Mutating a nanobody against ferrous iron transport protein A

The surface this nanobody covers on bacterial ferrous iron transport protein A is a largely nonpolar sheet face, with exposed backbone along its strands and a hydrophobic pocket beside it, between helices. All structures and binding effects here, however plausible, are computed rather than measured.

Target sequence: MVIENKDLKSDSKPRTVAEMGCGECATICKLSGEHLGQNSPCIKLLELGFTPGQLVTIIAKSPFQDPVAVCVRGTVIALRKQEAECIQV

Starting nanobody: QVQLQESGGGLVQAGGSLRLSCAASGRDIGDFVIGWYRQAPGKERELVATIFGSSTIHYADSVRGRFTIARDNAKNTVYLQMNSLNPEDTAVYYCNAINMGLSSTYSPGYWGQGTQVTVSS

Predicted complex (target, then binder):
């Protein structure tokens, strides 16, 4: 309830790491890869430290915005766009 | 495959400066995010600075304003200029290279062997 007016703009499609700009920092809400079916990267992303409540920072993007380099738990990891789309913020 | 060799570490008094070098071989590092990390005894490794391309640079808050990362493409080398050093900067400093090409994913990248920096009071 506290964020319902803000959520009207964002709840129709959750924001993900793929939409963050260079230098932007956000807190991970959850991982969801159901749109990828059995190819979901979510278990691997959790193993890499992309867990709910964790801060993530965009370090760099390639010229085509795929892949993106993100910092999580003090480590920089390159993610493809499909993987970044699994990380809701 | 990429090989990274750090150099330039040593013993320095507080307030002093050092320049670390990360020389890469095997491939041109233009497509890589190059990062400096450090690990002090008993602490987790932490990110210090990164550079990608000509102007995409990130610094940890603890070093912002004191450290400068820069790249020399002709020498395939990245530098970390460390000024106003204090004892809390004492650590092994590691260079890391992460490929930003289309085939890279989840990669931990390539790591150097590390160079010791010791700042005495």
């Amino acid at each position: 309830m506290v964020i319902e007016n803000k959520d009207l703009k964002s709840d129709s499609k959750p924001r993900t790491v793929a939409e963050m700009g260079c230098g932007e920092c956000a807190t991970i809400c959850k991982l969801s890869g159901e749109h990828l079916g059995q190819n979901s990267p979510c278990i691997k992303l959790l193993e890499l430290g992309f867990t709910p409540g964790q801060l993530v920072t965009i370090i760099a993007k390639s010229p085509f915005q795929d892949p993106v380099a993100v910092c999580v738990r003090g480590t920089v990891i390159a993610l493809r766009k499909q993987e970044a789309e699994c990380i809701q913020v | 495959q990429v090989q990274l060799q750090e150099s330039g570490g040593g013993l320095v008094q507080a307030g002093g400066s050092l320049r670390l070098s990360c020389a890469a071989s095997g491939r041109d590092i233009g497509d890589f995010v190059i990062g400096w990390y450090r690990q002090a005894p008993g602490k987790e490794r932490e990110l210090v600075a990164t550079i990608f391309g000509s102007s995409t640079i990130h610094y940890a808050d603890s070093v912002r304003g004191r450290f400068t990362i820069a790249r020399d493409n002709a020498k395939n080398t990245v530098y970390l200029q460390m000024n106003s050093l204090n004892p809390e900067d004492t650590a092994v400093y590691y260079c890391n290279a992460i490929n930003m090409g289309l085939s890279s994913t989840y990669s931990p990248g390539y790591w150097g062997q590390g160079t010791q920096v010791t700042v005495s009071s």

Numbering is sequential along each chain, not by an antibody scheme. At the start, the nanobody's CDR2 lies over target I59 and A60, its framework meets target V76, and its CDR3 reaches across the sheet to the pocket. Mutations are always in the nanobody, and each variant is compared with the baseline, the best design so far.

1. V33->L alters a CDR1 residue grazing target I59, A60 and A69. Y106->F alters the CDR3 ring that packs against target K44, L48, L79 and E83 and hydrogen-bonds to A78 and E83. The predicted effect on binding is neutral, so neither is kept. L33 packs on target I59, and F106 adds target L45 but loses the hydrogen bonds, plausibly an even trade.

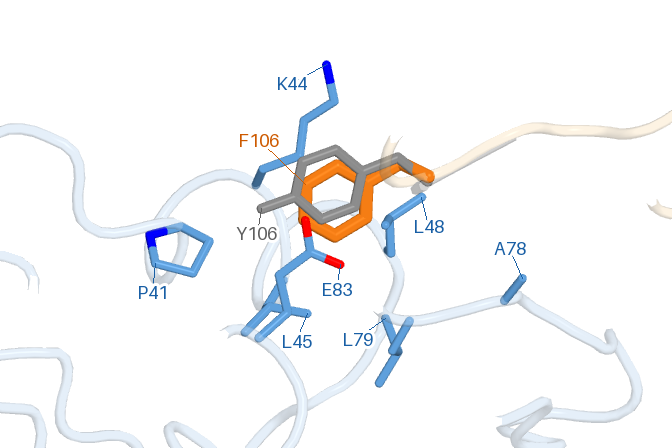
Y106->F near target K44, L45, L48 and E83, with the old side chain gray, the new one orange and the target's residues blue. Throughout, dashed lines are the polar contacts of just the one model drawn; the discussion ignores those that don't recur across predictions.

2. F52->W enlarges a CDR2 ring resting on target A60 and S62, G101->E adds charge beside target P67, and Y106->W enlarges the pocket residue. Against the baseline, this variant is predicted to bind far more weakly. It has no reliable pose; crowding is plausible, but no single mutation can be blamed.

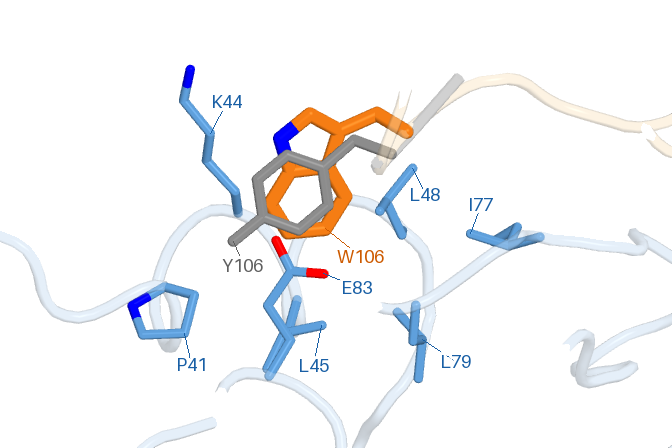
Y106->W among target K44, L45, L48 and L79.

3. T56->Q lengthens a CDR2 residue on target A60, Y106->F removes the pocket ring's hydroxyl, and S107->I replaces a serine without steady contact. Should these be adopted, the target is expected to be held about equally tightly, so the baseline stands. Q56 hydrogen-bonds to the target's K61 backbone and F106 reaches target P41 and L45, while I107 finds no partner. Lost bonds to target E83 may offset the gains.

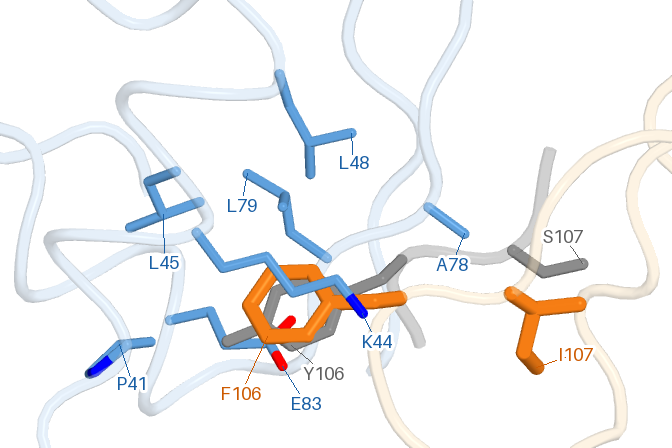
Y106->F and S107->I near target P41, L45, A78 and E83.

4. F52->G removes the ring from target A60 and S62, L102->S shrinks a residue brushing target R80, and T105->S trims one hydrogen-bonded to target E83. Here the variant is predicted to bind about the same, and is set aside. S105 keeps the bond and G52 makes no steady contact. The pose shifts, bringing nanobody V33 onto target A60, which may compensate.

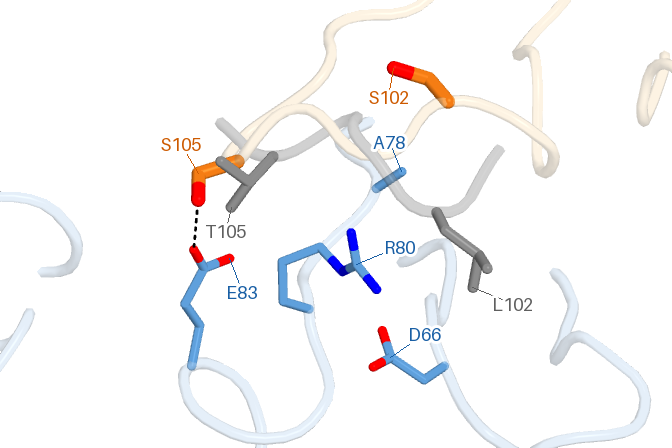
T105->S and L102->S near target R80 and E83.

5. H58->M changes a CDR2 contact with target I59. In CDR3, I98->Q changes the partner of target V76, and M100->V shortens a side chain spanning target K61, S62 and P67 to A69. The computed effect is strongly negative, with no convincing pose. Glutamine may be too polar for this face and valine too short, though the mutations are not separated.

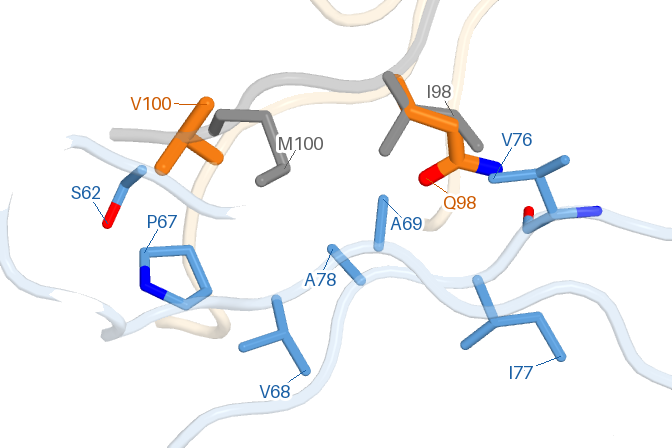
M100->V and I98->Q laid onto the baseline pose, near target P67, A69 and V76.

6. T105->S and Y106->F, at target E83 and the pocket, join G109->Q, at a CDR3 position without steady contact. Against the baseline, the variant is predicted to bind more tightly, and all three carry forward. S105 retains its bond, F106 adds target L45, Q109 hydrogen-bonds to the target's V76 backbone, and the nanobody's S103 backbone engages target R80. The first two appeared in neutral variants, which suggests a role for Q109 without isolating it.

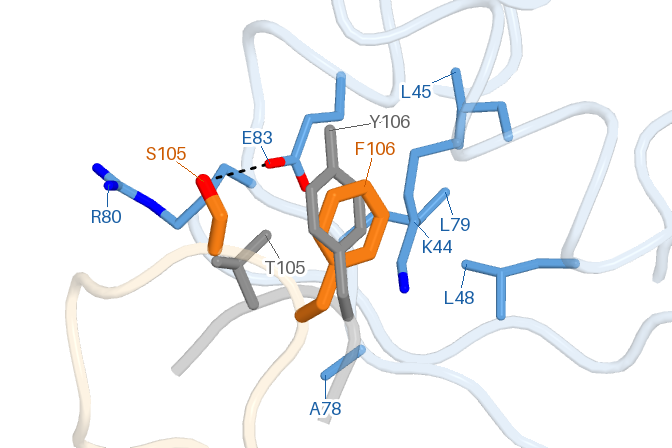
Y106->F and T105->S near target L45, L48, R80 and E83.

7. V33->P alters the light contact near target I59, I98->S shrinks the partner of target V76, and F106->Y restores the pocket hydroxyl. With these, the target is expected to be held far more weakly, and no dependable pose emerges. Tyrosine was accommodated at the start, so suspicion falls on proline constraining the backbone or serine leaving target V76 uncovered.

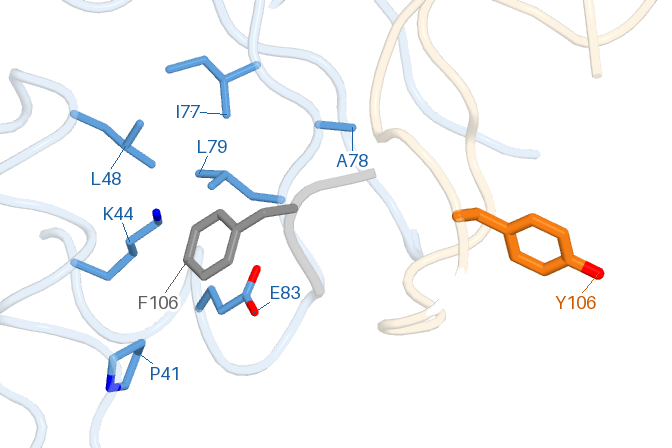
F106->Y laid onto the baseline pose, near target K44, L48 and E83.

8. T50->Y enlarges a CDR2 residue against target I59, F52->Y adds a hydroxyl by target A60 and S62, and F106->H changes the pocket ring. This variant is predicted to bind much worse and has no trustworthy pose. Tyrosine may not fit at position 50, and polar histidine may suit the pocket's leucines poorly.

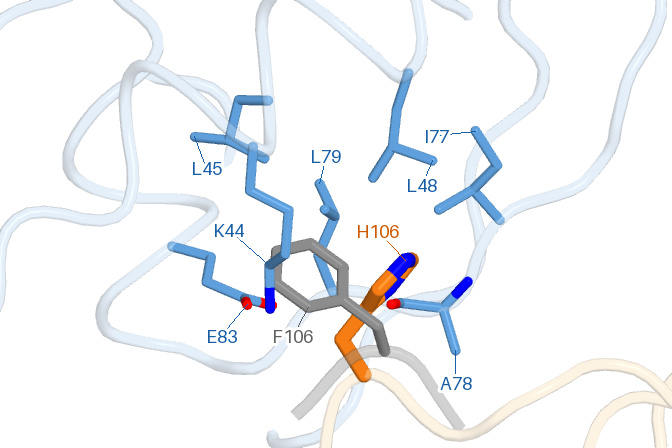
F106->H among target K44, L45, L48 and L79.

9. L102->S and S104->E change CDR3 residues that only graze target P67 and R80, respectively. The predicted effect is positive, and both enter the baseline. Their contacts stay slight, although nanobody F106 now reaches target P41. Glutamate near arginine could be electrostatically favorable, and serine exposes less nonpolar surface, but no salt bridge appears and the contacts leave the gain largely unexplained.

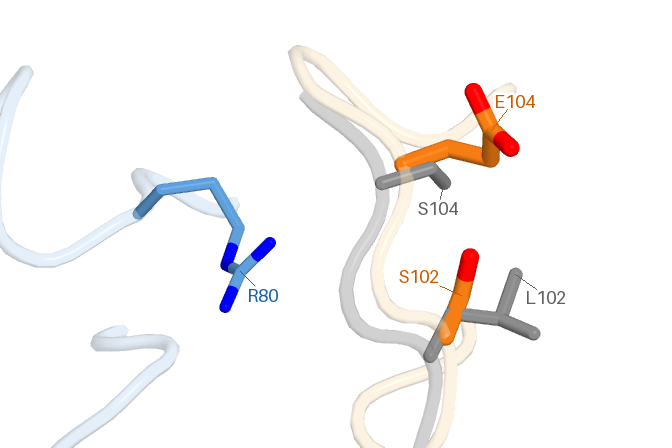
L102->S and S104->E beside target R80.

10. E104->W replaces the acid near target R80, F106->Y alters the pocket ring, and Q109->I replaces the amide bonded to target V76. Relative to the baseline, modelled binding is weaker. W104 barely meets the target, Y106 packs only on target K44 and L48, and I109 has no side-chain group for the hydrogen bond. Either that loss or the reduced pocket packing could contribute.

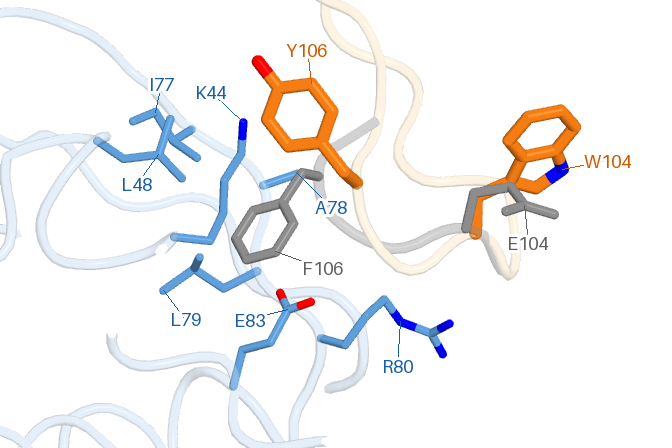
F106->Y and E104->W near target K44, L48 and R80.

11. I98->F enlarges the residue on target V76, and S102->N alters one brushing target P67. Should they be adopted, the predicted hold on the target is far weaker. Yet F98 packs on target A69 and A78 as well as V76, while N102 remains peripheral. Nanobody F106 loses target P41, so the ring at 98 may displace the loop, but the contacts hardly explain so large a drop.

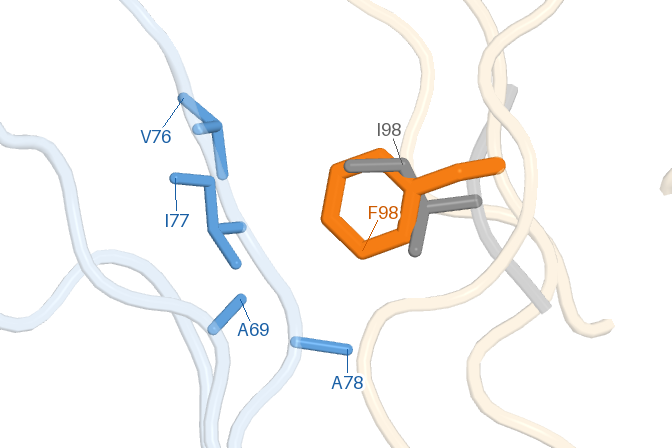
I98->F against target A69, V76 and A78.

12. H58->Y changes the ring on target I59, and S105->G removes the side chain of a residue hydrogen-bonded to target E83. This variant is expected to bind worse. Y58 still packs on target I59, whereas G105 only grazes target R80 and E83. The missing bond and a more flexible loop are plausible causes, though Y58 may contribute.

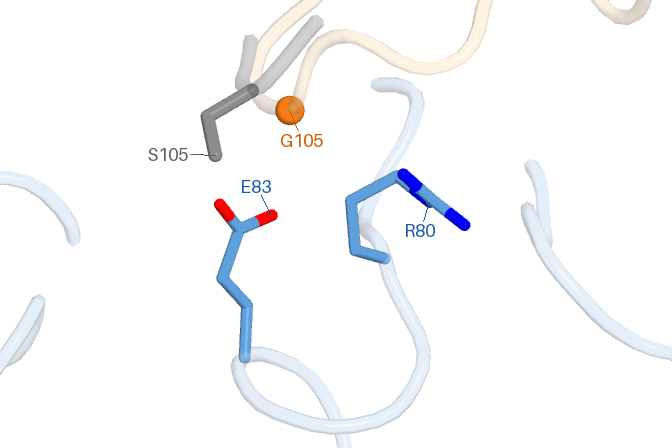
S105->G near target R80 and E83.

13. T50->R puts a long, charged side chain at the contact with target I59, and F52->L replaces the ring on target A60 and S62. The computed effect is strongly negative, with no settled pose. Since variant 4 tolerated glycine at 52, arginine against a nonpolar surface is the likelier problem.

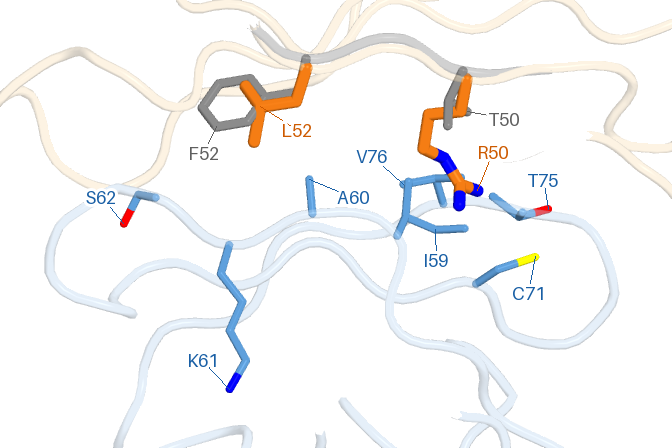
F52->L and T50->R laid onto the baseline pose, near target I59, A60 and S62.

14. T50->I changes the partner of target I59, and M100->W changes the residue lying along target K61 and P67 to A69. Against the baseline, predicted binding is far weaker, and the pose is unreliable. Both are hydrophobic, so shape may be the issue: a rigid indole cannot follow the surface as methionine can. Isoleucine could also be responsible.

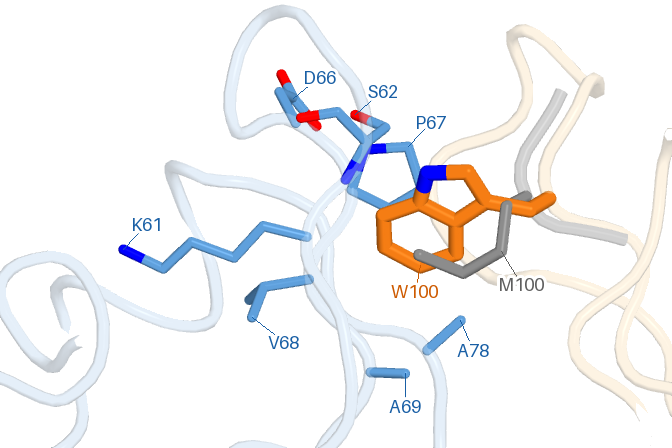
M100->W laid onto the baseline pose, near target K61, P67, V68 and A69.

15. V33->L, F52->G and T56->Q all change residues touching target A60, V33 only lightly. With these, the target is expected to be held more weakly. L33 makes only glancing contacts, G52 has no steady partner, and Q56 packs on target C22 without bonding to K61. Each appeared in a neutral variant, but together they seem to leave target A60 poorly covered.

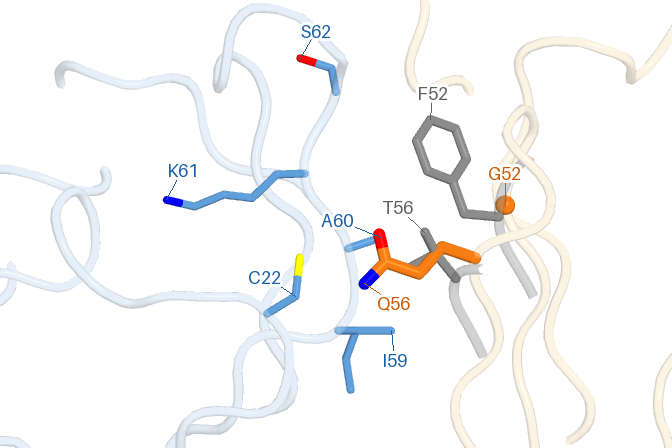
T56->Q and F52->G near target C22, A60 and K61.

16. S103->Y changes a residue whose backbone bonds to target R80, F106->I replaces the pocket ring, and S107->Q lengthens a residue grazing target A78. This variant is predicted to bind much worse. Y103 keeps its bond and packs on target D66 and R80, and Q107 packs on target A78, but I106 merely brushes target K44. Peripheral gains apparently cannot pay for a vacated pocket.

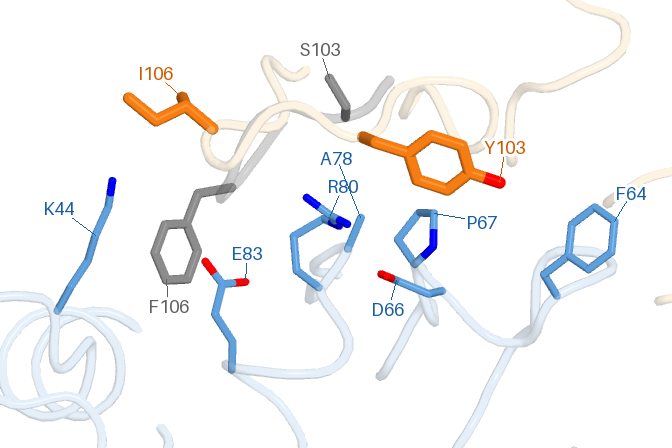
F106->I and S103->Y near target K44, D66 and R80.

17. T56->N alters the contact with target A60, M100->T shortens the residue across target P67 to A69, and F106->Y returns the pocket hydroxyl. The predicted effect is strongly negative, leaving no credible pose. As with valine earlier, a short, branched residue may not substitute for methionine, although the other mutations confound this.

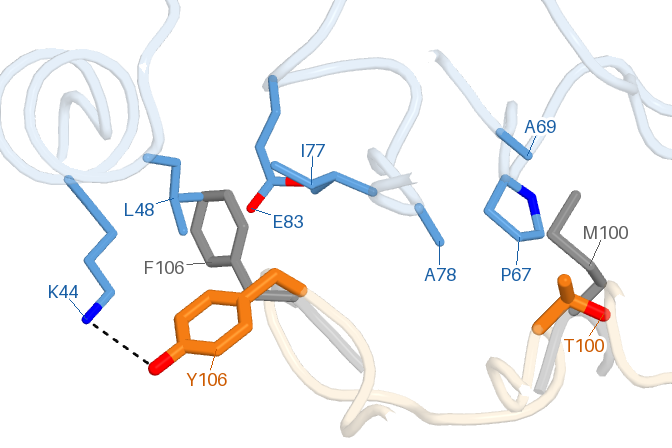
F106->Y and M100->T near target K44, L48, P67 and A69.

18. F52->E puts an acid at target A60 and S62, I98->V trims the partner of target V76, and S105->A removes a hydroxyl by target E83. Against the baseline, modelled binding is far weaker, and the pose is uncertain. Buried charge, looser packing or a lost hydrogen bond could each matter.

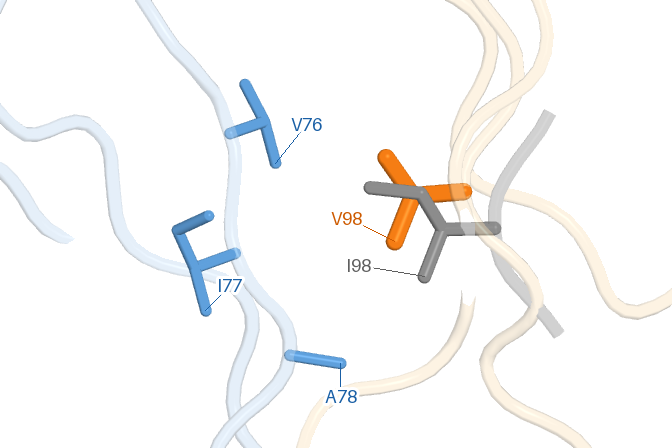
I98->V beside target V76, I77 and A78.

19. G53->D changes a CDR2 residue without steady contact, T56->Q lengthens the one on target A60, and S107->I enlarges the one grazing target A78. Should these be adopted, the target is predicted to be held more tightly, and all three are kept. Q56 packs on target C22 and A60 and bonds to the K61 backbone, while I107 packs on target P67 and A78. The nanobody's S102 and E104 backbones bond to target R80, and D53 still has no steady partner. Q56 and I107 were part of neutral variant 3, so the gain may depend on the remodelled CDR3 or indirectly on D53.

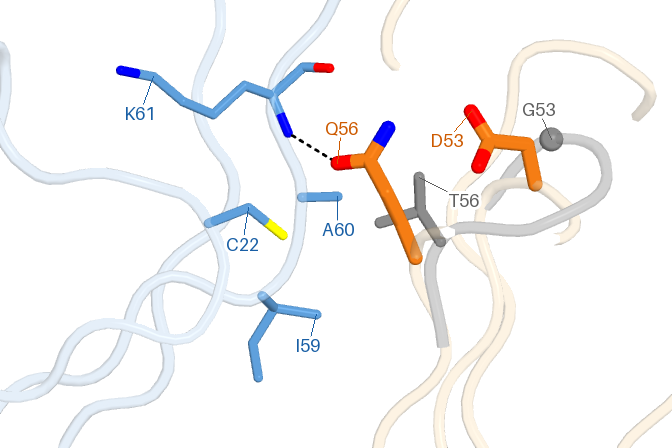
T56->Q and G53->D near target C22, A60 and K61.

Variant 19 is the best design overall, with a confidently modelled interface and far better predicted binding than the start. It carries G53->D, T56->Q, L102->S, S104->E, T105->S, Y106->F, S107->I and G109->Q.

Final nanobody: QVQLQESGGGLVQAGGSLRLSCAASGRDIGDFVIGWYRQAPGKERELVATIFDSSQIHYADSVRGRFTIARDNAKNTVYLQMNSLNPEDTAVYYCNAINMGSSESFIPQYWGQGTQVTVSS

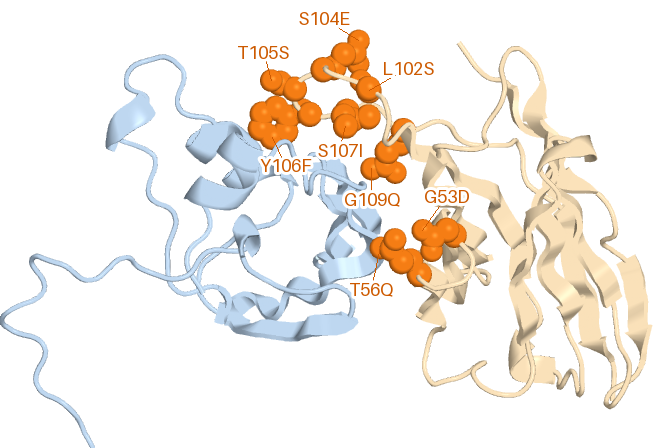
The final complex, with the target pale blue, the nanobody pale orange and side chains that differ from the start as orange spheres.

For this target, the predictions favor an aromatic ring at nanobody position 106, with phenylalanine filling the pocket of target P41, K44, L45 and L48. On the sheet they favor moderate hydrophobic side chains: nanobody I98 and L47 on target V76, flexible M100 across target P67 to A69, and I107 on target P67 and A78. In CDR2, they favor compact T50 and H58 on target I59, with F52 covering target A60.

Around that core, the favored contacts are polar: nanobody Y37 and Q109 to the target's V76 backbone, Q56 to its K61 backbone, and the CDR3 backbone to target R80. A small hydroxyl at nanobody 105 also seems useful, although its bond to target E83 is absent from the final model.

The predictions argue against bulk or charge at nanobody 50, replacing I98 or M100, and giving up the aromatic ring at 106. Because mutations were always tested in groups, these preferences remain inferences.